A surface that mixes aromatic rings with hydroxyls, amides and acidic side chains poses a double problem: a binder must cover the rings while replacing the hydrogen bonds that the polar groups made with water. Here that surface lay mostly on the strands of a cyclophilin-like domain-containing protein from Oscillospiraceae, and the binder was a nanobody. Nothing was made or tested in the laboratory; all structures and outcomes were computed.

Target sequence: MINLQIGERNLTAELEGNSSAQAFLELLQEGPVTVQMHDYGNFEKVGPLPTSLPENNQQITTEPGDIILYQGNSITVYYDVNTWNFTRLGRVQGVTQQELKDILGEGDVAITFTLSNS

Starting nanobody: EVQLVESGGGLVQPGGSLTLSCAASGSTSSINIMAWYRQAPGKKRELVAGIDSGGRTNYMDSVKGRFTISRDNAKNSVYLQMNSLRAEDTAVYYCTAGDRPGRSVYYYKYWGQGTLVTVSS

This is the structural model for those sequences.
Amino acid sequence: MINLQIGERNLTAELEGNSSAQAFLELLQEGPVTVQMHDYGNFEKVGPLPTSLPENNQQITTEPGDIILYQGNSITVYYDVNTWNFTRLGRVQGVTQQELKDILGEGDVAITFTLSNS
Amino acid sequence: EVQLVESGGGLVQPGGSLTLSCAASGSTSSINIMAWYRQAPGKKRELVAGIDSGGRTNYMDSVKGRFTISRDNAKNSVYLQMNSLRAEDTAVYYCTAGDRPGRSVYYYKYWGQGTLVTVSS
Repeated sequence: MINLQIGERNLTAELEGNSSAQAFLELLQEGPVTVQMHDYGNFEKVGPLPTSLPENNQQITTEPGDIILYQGNSITVYYDVNTWNFTRLGRVQGVTQQELKDILGEGDVAITFTLSNS
Repeated sequence: EVQLVESGGGLVQPGGSLTLSCAASGSTSSINIMAWYRQAPGKKRELVAGIDSGGRTNYMDSVKGRFTISRDNAKNSVYLQMNSLRAEDTAVYYCTAGDRPGRSVYYYKYWGQGTLVTVSS
């Protein structure tokens, strides 16, 4: 489990069981990662990771809450549906699409990824 | 600005093959995705295939195994090899380019004028 801090809100995400998600977990063990995210296409918030992670690309149709890795260093939180060969790192839990859109807001947003308390 | 110029369209019989080409010119440094869309008469535009700068591909299900997208980054060009053509492949094919991968037309900022492919016996 990992946390996404977005403004005053804190969301929890479940990680996938792949080597990409494991590498992301290991990155977060070194400390919190804050990503400056930009809205793209009214489907996703996207920004750069500080390092590249291994890829496990599969054809994925995204769902709201999907955390996606693209080209090794581009991390995305989807809040709508898109289909491409992506690596899923995890999925935000316990929110509807509308709740997620409200939390992410319009335009740019900063998201801090941290490990959940053990 | 980016300009996209398609070529290679034409008339072909069912079961035949055709290669589409598209060259990008202008301010091409921001292009990551190059893709082919098609639009048949009376239908919406649909993504046929896409390829990123690293060679990662995506295909619509009905063309998998028959069409191959490829890319020459040095020439800023994308190609679509179409084999085992069927009547339902008849459409205007558009070269497109954008920054991020996606199936929606809103992901693609630049569009060519289109090249007609007709599959008819």

Numbering ran sequentially along each chain, without an antibody scheme, and every change was made in the binder. At the start, its CDR1 and CDR2 loops met target Tyr70, Gln71 and Trp84, while CDR3 covered the region around target Tyr40, Glu44 and Asn82. Each mutant was built from and compared with the current lead, initially the starting nanobody.

The first mutant, Ile33 to Ala with Gly102 to Leu, was predicted to underperform the current lead. Ile33 had rested against target Trp84, and Gly102 had grazed that ring and target Asn82. Lost packing or added crowding could have been responsible, but the mutant could not be placed reliably on the target.

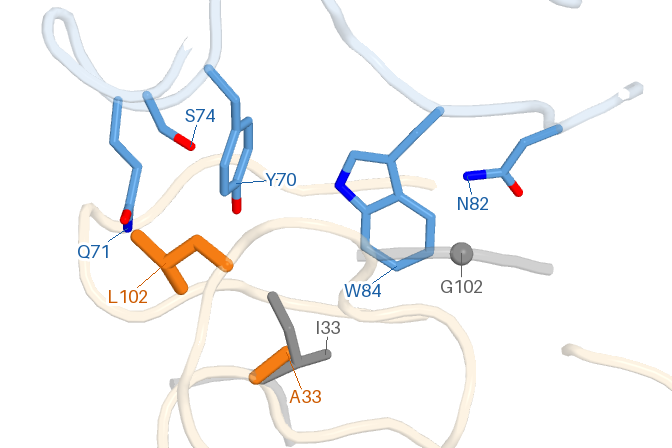
Ile33 to Ala and Gly102 to Leu, overlaid on the lead's pose, with old side chains gray, new ones orange, and target residues, including Asn82 and Trp84, blue. In every panel, a dashed line is a polar contact in that particular model; the text follows the consensus of the predictions, so the two can differ.

The predicted outcome for Asp52 to Thr, Arg100 to Leu, Pro101 to Met and Arg103 to Gln was a loss. Arg100 had formed a salt bridge with target Glu44 and hydrogen bonds with target Ser74 and Thr76, which leucine's side chain could not supply. With several changes and no dependable structure, the cause remained open.

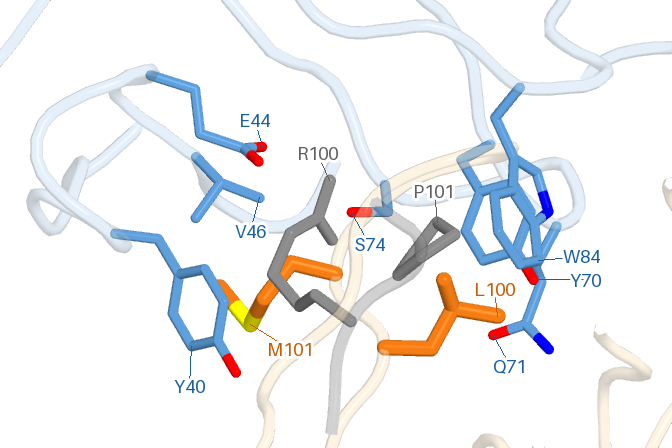
Arg100 to Leu and Pro101 to Met, overlaid on the lead's pose near target Glu44, Tyr70 and Trp84.

Introducing Asp52 to Ser decreased the predicted affinity. This CDR2 aspartate had packed against and hydrogen-bonded to target Tyr70. The new geometry was uncertain, but serine, shorter and uncharged, probably made a poorer partner for the tyrosine hydroxyl.

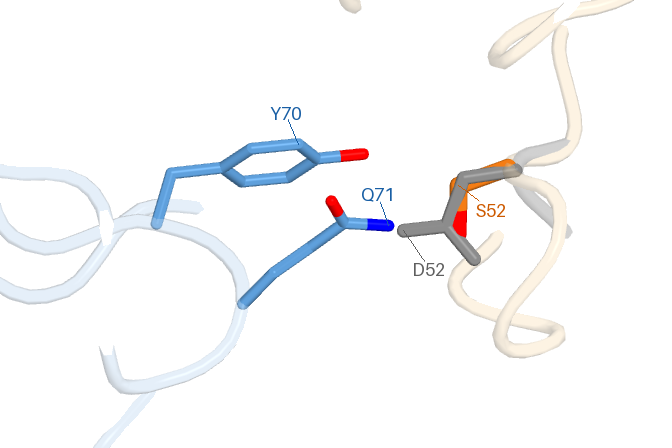
Asp52 to Ser, overlaid on the lead's pose beside target Tyr70 and Gln71.

With Pro101 changed to Arg, the modelled affinity fell. Proline had nestled among target Tyr70, Trp84 and Phe86, its backbone hydrogen-bonded to target Asn82. No clear binding mode emerged, though a long, charged side chain seemed ill suited to a space that had held a compact ring.

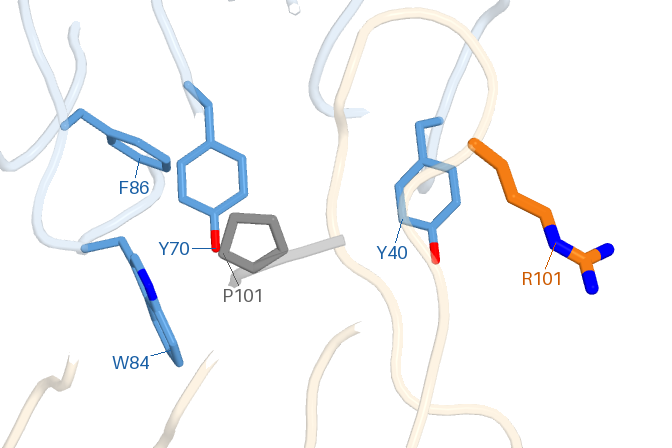
Pro101 to Arg, overlaid on the lead's pose among target Tyr70, Trp84 and Phe86.

Gly102 to Leu, taken alone, underperformed the current lead in the prediction. This change was therefore costly even with Ile33 intact. Leucine's contacts were unresolved; it may have crowded target Asn82 and Trp84, or resisted a backbone turn that glycine allowed.

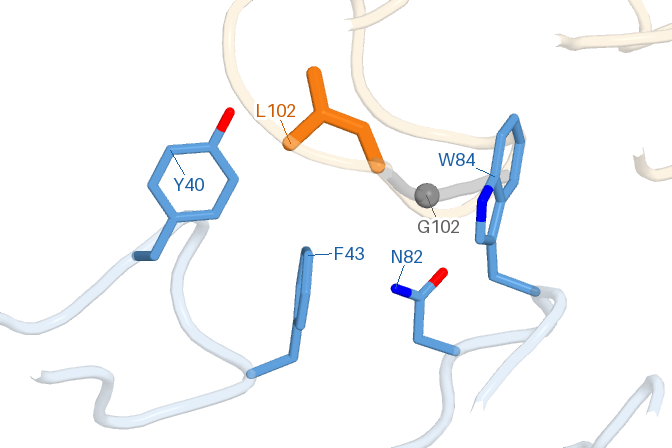
Gly102 to Leu near target Asn82 and Trp84.

For Asp52 to Asn, Pro101 to Tyr, Tyr107 to Asp and Lys109 to Gln, the computed result was a loss. Tyr107 had lain against target Tyr40 and Phe43 and hydrogen-bonded to target Glu44 and Asn82. Aspartate would have removed the ring and brought like charges together, although neither a trustworthy model nor a single change confirmed that explanation.

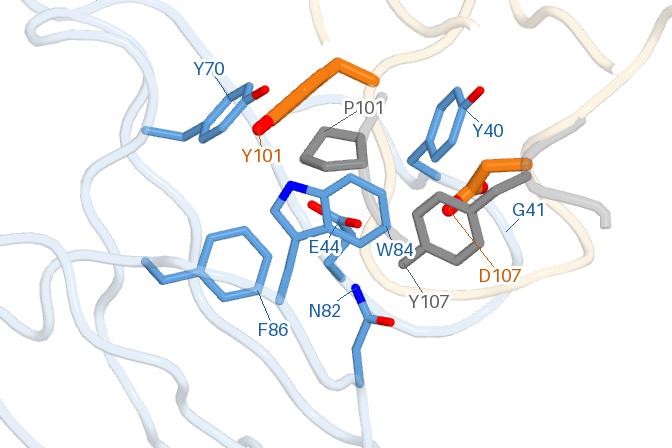
Pro101 to Tyr and Tyr107 to Asp, overlaid on the lead's pose near target Tyr40, Glu44 and Trp84.

Introducing Tyr106 to Glu increased the predicted affinity, and this mutant became the current lead. Tyrosine had made no lasting contact, and glutamate only brushed target Gly41 and Phe43. However, binder Asp99, Arg100 and Tyr107 gained backbone hydrogen bonds to target Tyr40. The benefit thus appeared indirect, perhaps reflecting a better seating of CDR3.

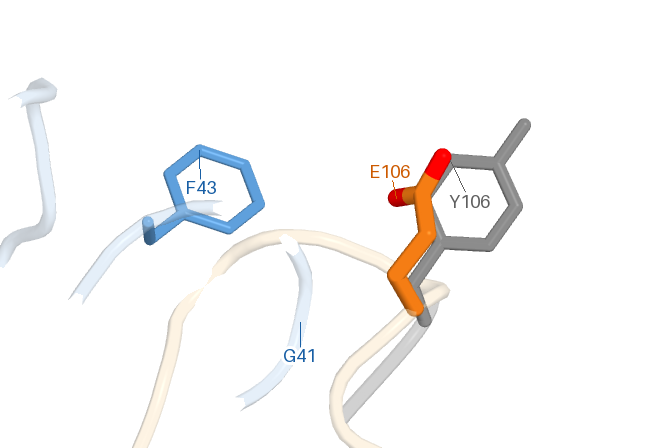
Tyr106 to Glu beside target Gly41 and Phe43.

When Ile51 to Met was paired with Arg100 to Lys, the expected affinity fell sharply, and no reliable complex emerged. Ile51 had only skimmed target Trp84. Lysine kept the positive charge but lacked arginine's flat, branched head, which can bridge several polar partners. That difference was a plausible cause, though the methionine could also have contributed.

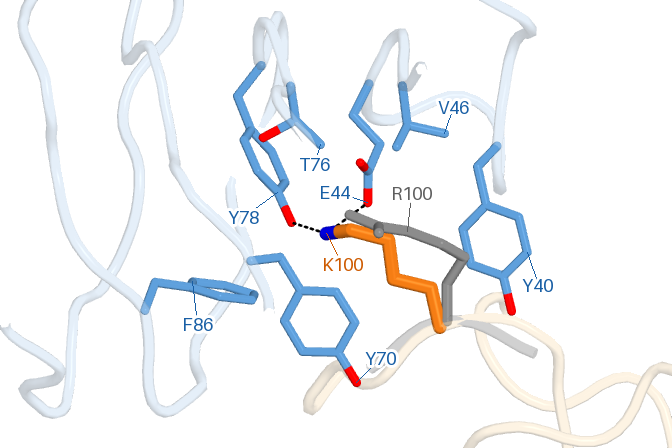
Arg100 to Lys near target Tyr40, Glu44 and Thr76.

The set Ile33 to Tyr, Ser53 to His, Arg103 to Phe and Glu106 to Phe was predicted to trail the current lead by far. Arg103 had leaned on target Thr83, and Ser53 had lightly touched target Gln71. Every change installed an aromatic ring, yet no convincing fit resulted, suggesting that an aromatic target did not simply reward more rings.

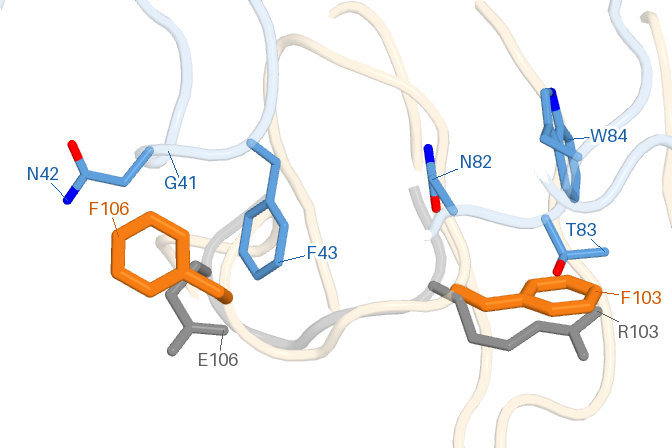
Arg103 to Phe and Glu106 to Phe near target Phe43, Asn82 and Thr83.

The modelled outcome for Arg100 to Asp with Arg103 to Ser was a large loss. The bound arrangement was uncertain, but aspartate would have put a negative charge near target Glu44, where the salt bridge had been. Serine also offered less surface to target Thr83.

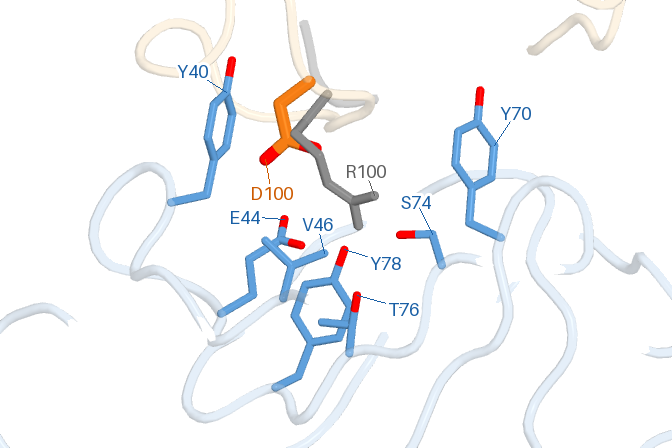
Arg100 to Asp, overlaid on the lead's pose near target Glu44, Ser74 and Thr76.

Introducing Tyr107 to Trp and Tyr108 to Glu lowered the computed affinity. Tryptophan remained aromatic but was larger and lacked the hydroxyl suited to target Glu44, while Tyr108 had made only glancing contact with target Trp84. The new contacts could not be established, nor the two effects separated.

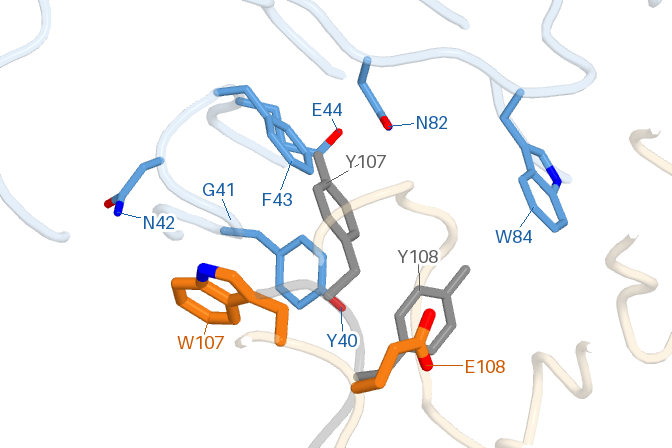
Tyr107 to Trp and Tyr108 to Glu near target Phe43, Glu44 and Trp84.

With Asp52 to Asn and Tyr107 to Asp, the predicted affinity dropped steeply, leaving no well-defined complex. In the current lead, Asp52 hydrogen-bonded to target Gln71 as well as Tyr70. Its neutral replacement may have weakened those bonds while the loss of Tyr107 uncovered target Tyr40 and Phe43.

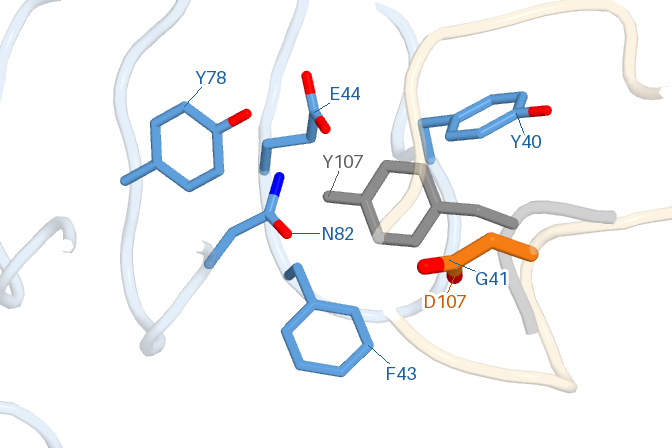
Tyr107 to Asp, overlaid on the lead's pose near target Tyr40, Phe43 and Glu44.

The combination of Asn32 to His, Pro101 to Tyr, Arg103 to Ser and Lys109 to Gln ranked far below the current lead in predicted binding. Asn32 had hydrogen-bonded to target Gln71, whereas Lys109 had no steady partner. Pro101 and Arg103 had held target Asn82 through backbone hydrogen bonds, so a reshaped loop was one possible cause, though no credible structure showed it.

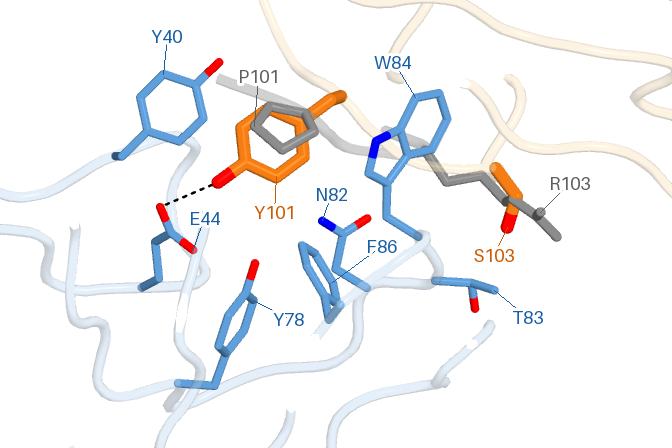
Pro101 to Tyr and Arg103 to Ser near target Asn82, Thr83 and Trp84.

For Pro101 to Tyr alone, the computed outcome was a large loss, with no settled placement on the target. Tyrosine, like arginine earlier, was bulkier than proline and released its backbone constraint. Both results suggested that this aromatic hollow favored a small, rigid residue.

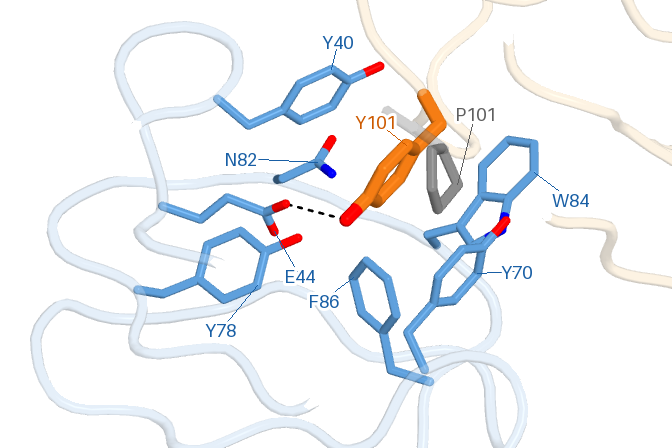
Pro101 to Tyr among target Tyr70, Trp84 and Phe86.

Introducing Gly98 to Met greatly decreased the modelled affinity. Contacts did not explain this, since glycine had no persistent target partner and the mutant could not be positioned with confidence. A side chain at the base of CDR3 may have distorted the loop.

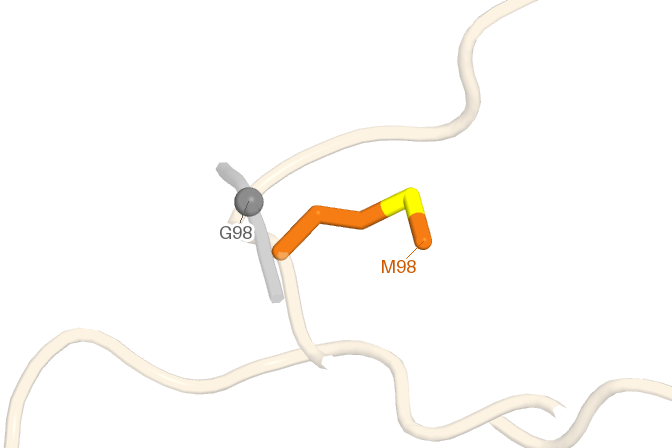
Gly98 to Met, with no target residue close enough to be drawn.

When the binder carried Gly50 to Asp and Gly102 to Lys, its expected affinity fell a long way. Both glycines had sat at the fringe of target Trp84. Charged side chains there might have lacked room or access to water, but their positions remained undetermined.

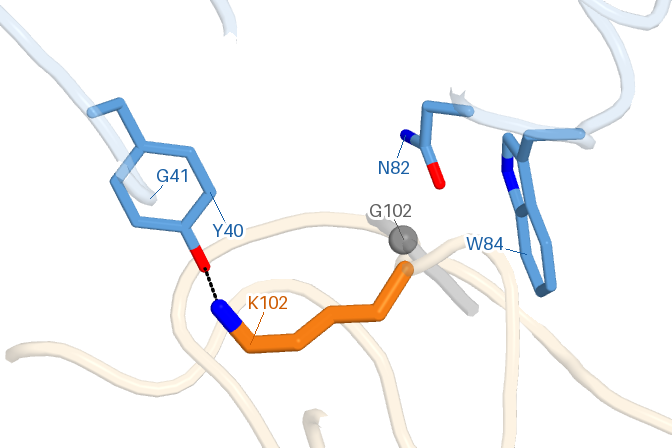
Gly102 to Lys near target Asn82 and Trp84.

The set Arg56 to Tyr, Thr57 to Glu, Asp99 to Ile and Arg100 to Tyr was predicted to outperform the current lead, and replaced it. Arg56 had formed a salt bridge with target Glu55 and touched target Gln71; Tyr56 instead hydrogen-bonded to target Gln59 and packed against target Trp84 and Asn85, a setting suited to both its hydroxyl and its ring. Position 57 lost its backbone hydrogen bond to target Asn85. Binder Asp52 gained target Trp84 as a partner but released Gln71, and binder Leu47 left Trp84.

In CDR3, Ile99 kept the contacts with target Tyr40. Tyr100 lay against target Tyr40, Val46 and Tyr70 but gave up arginine's polar side-chain bonds, and binder Pro101 lost touch with target Phe86. The net gain did not show that every change had helped.

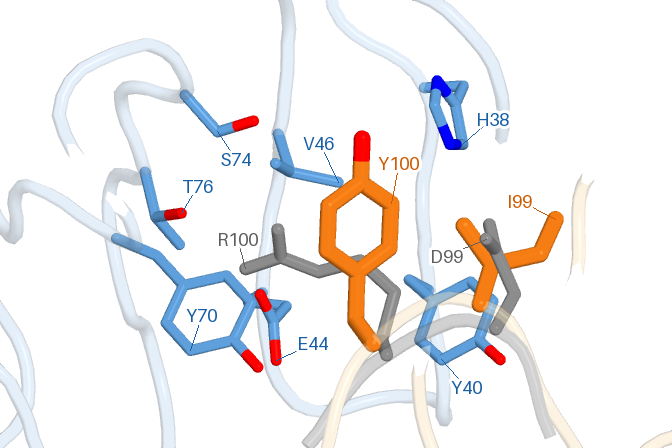
Arg100 to Tyr and Asp99 to Ile near target Tyr40, Glu44, Val46 and Tyr70.

The predicted outcome for Ile99 to Asp with Tyr100 to Arg was a gain, making this mutant the current lead. Arg100 recovered its bonds to target Glu44, Ser74 and Thr76, binder Pro101 regained target Phe86, and binder Glu106 settled against target Phe43. Contacts at position 99 were unchanged, so arginine was the likelier contributor. These reversions also left Tyr56 and Glu57 as the only differences from the Tyr106 to Glu mutant, supporting their benefit as a pair.

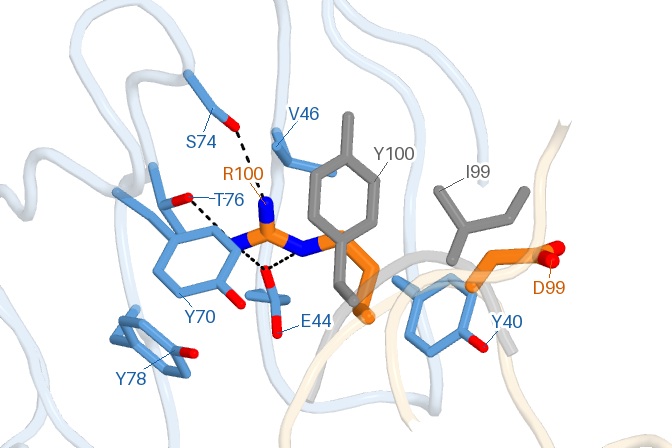
Tyr100 to Arg and Ile99 to Asp near target Tyr40, Glu44, Ser74 and Thr76.

Introducing Arg100 to Thr sharply decreased the predicted affinity. Threonine kept the packing and backbone hydrogen bond with target Tyr40 but no longer engaged target Glu44, Val46, Ser74 or Thr76. Binder Pro101 and Glu106 also lost their packing against target Phe86 and Phe43, respectively. This single change gave the clearest evidence that arginine's reach and charged head mattered.

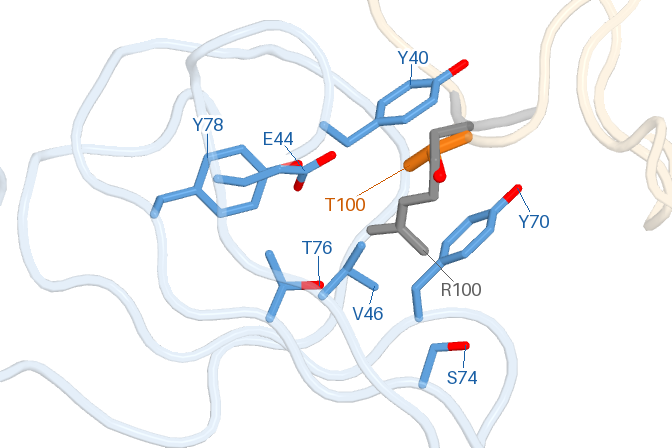
Arg100 to Thr near target Tyr40, Glu44, Val46 and Thr76.

The best design overall carried Arg56 to Tyr, Thr57 to Glu and Tyr106 to Glu. It ranked far above the start in predicted binding, and its interface was modelled with moderate confidence.

Final nanobody: EVQLVESGGGLVQPGGSLTLSCAASGSTSSINIMAWYRQAPGKKRELVAGIDSGGYENYMDSVKGRFTISRDNAKNSVYLQMNSLRAEDTAVYYCTAGDRPGRSVEYYKYWGQGTLVTVSS

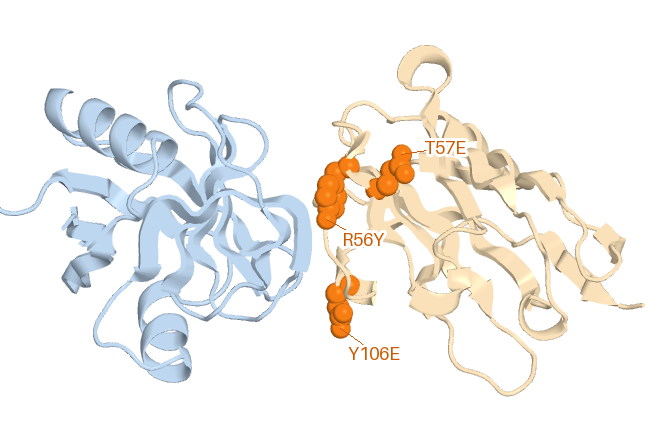
The final complex, with the target pale blue, the binder pale orange, and side chains that differ from the start as orange spheres.

The predictions favored a CDR3 with a long cation, Arg100, reaching target Glu44, Ser74 and Thr76, and a compact ring, Pro101, among target Tyr70, Trp84 and Phe86. Binder Tyr107 supplied a ring for target Tyr40 and Phe43 and hydrogen bonds for target Glu44 and Asn82, although it was never changed alone. In CDR2 they favored Asp52 as a hydrogen-bond partner for target Tyr70 and Trp84, and Tyr56, accompanied by Glu57, against target Gln59, Trp84 and Asn85. At the rim, glutamate was preferred to tyrosine at binder position 106.

They disfavored shortening Arg100 or Asp52, enlarging Pro101, and adding bulk at Gly98 or Gly102. On this evidence, the target was best matched by a binder that covered its rings, paired with the polar groups between them, and kept the small residues that probably let CDR3 hold its shape.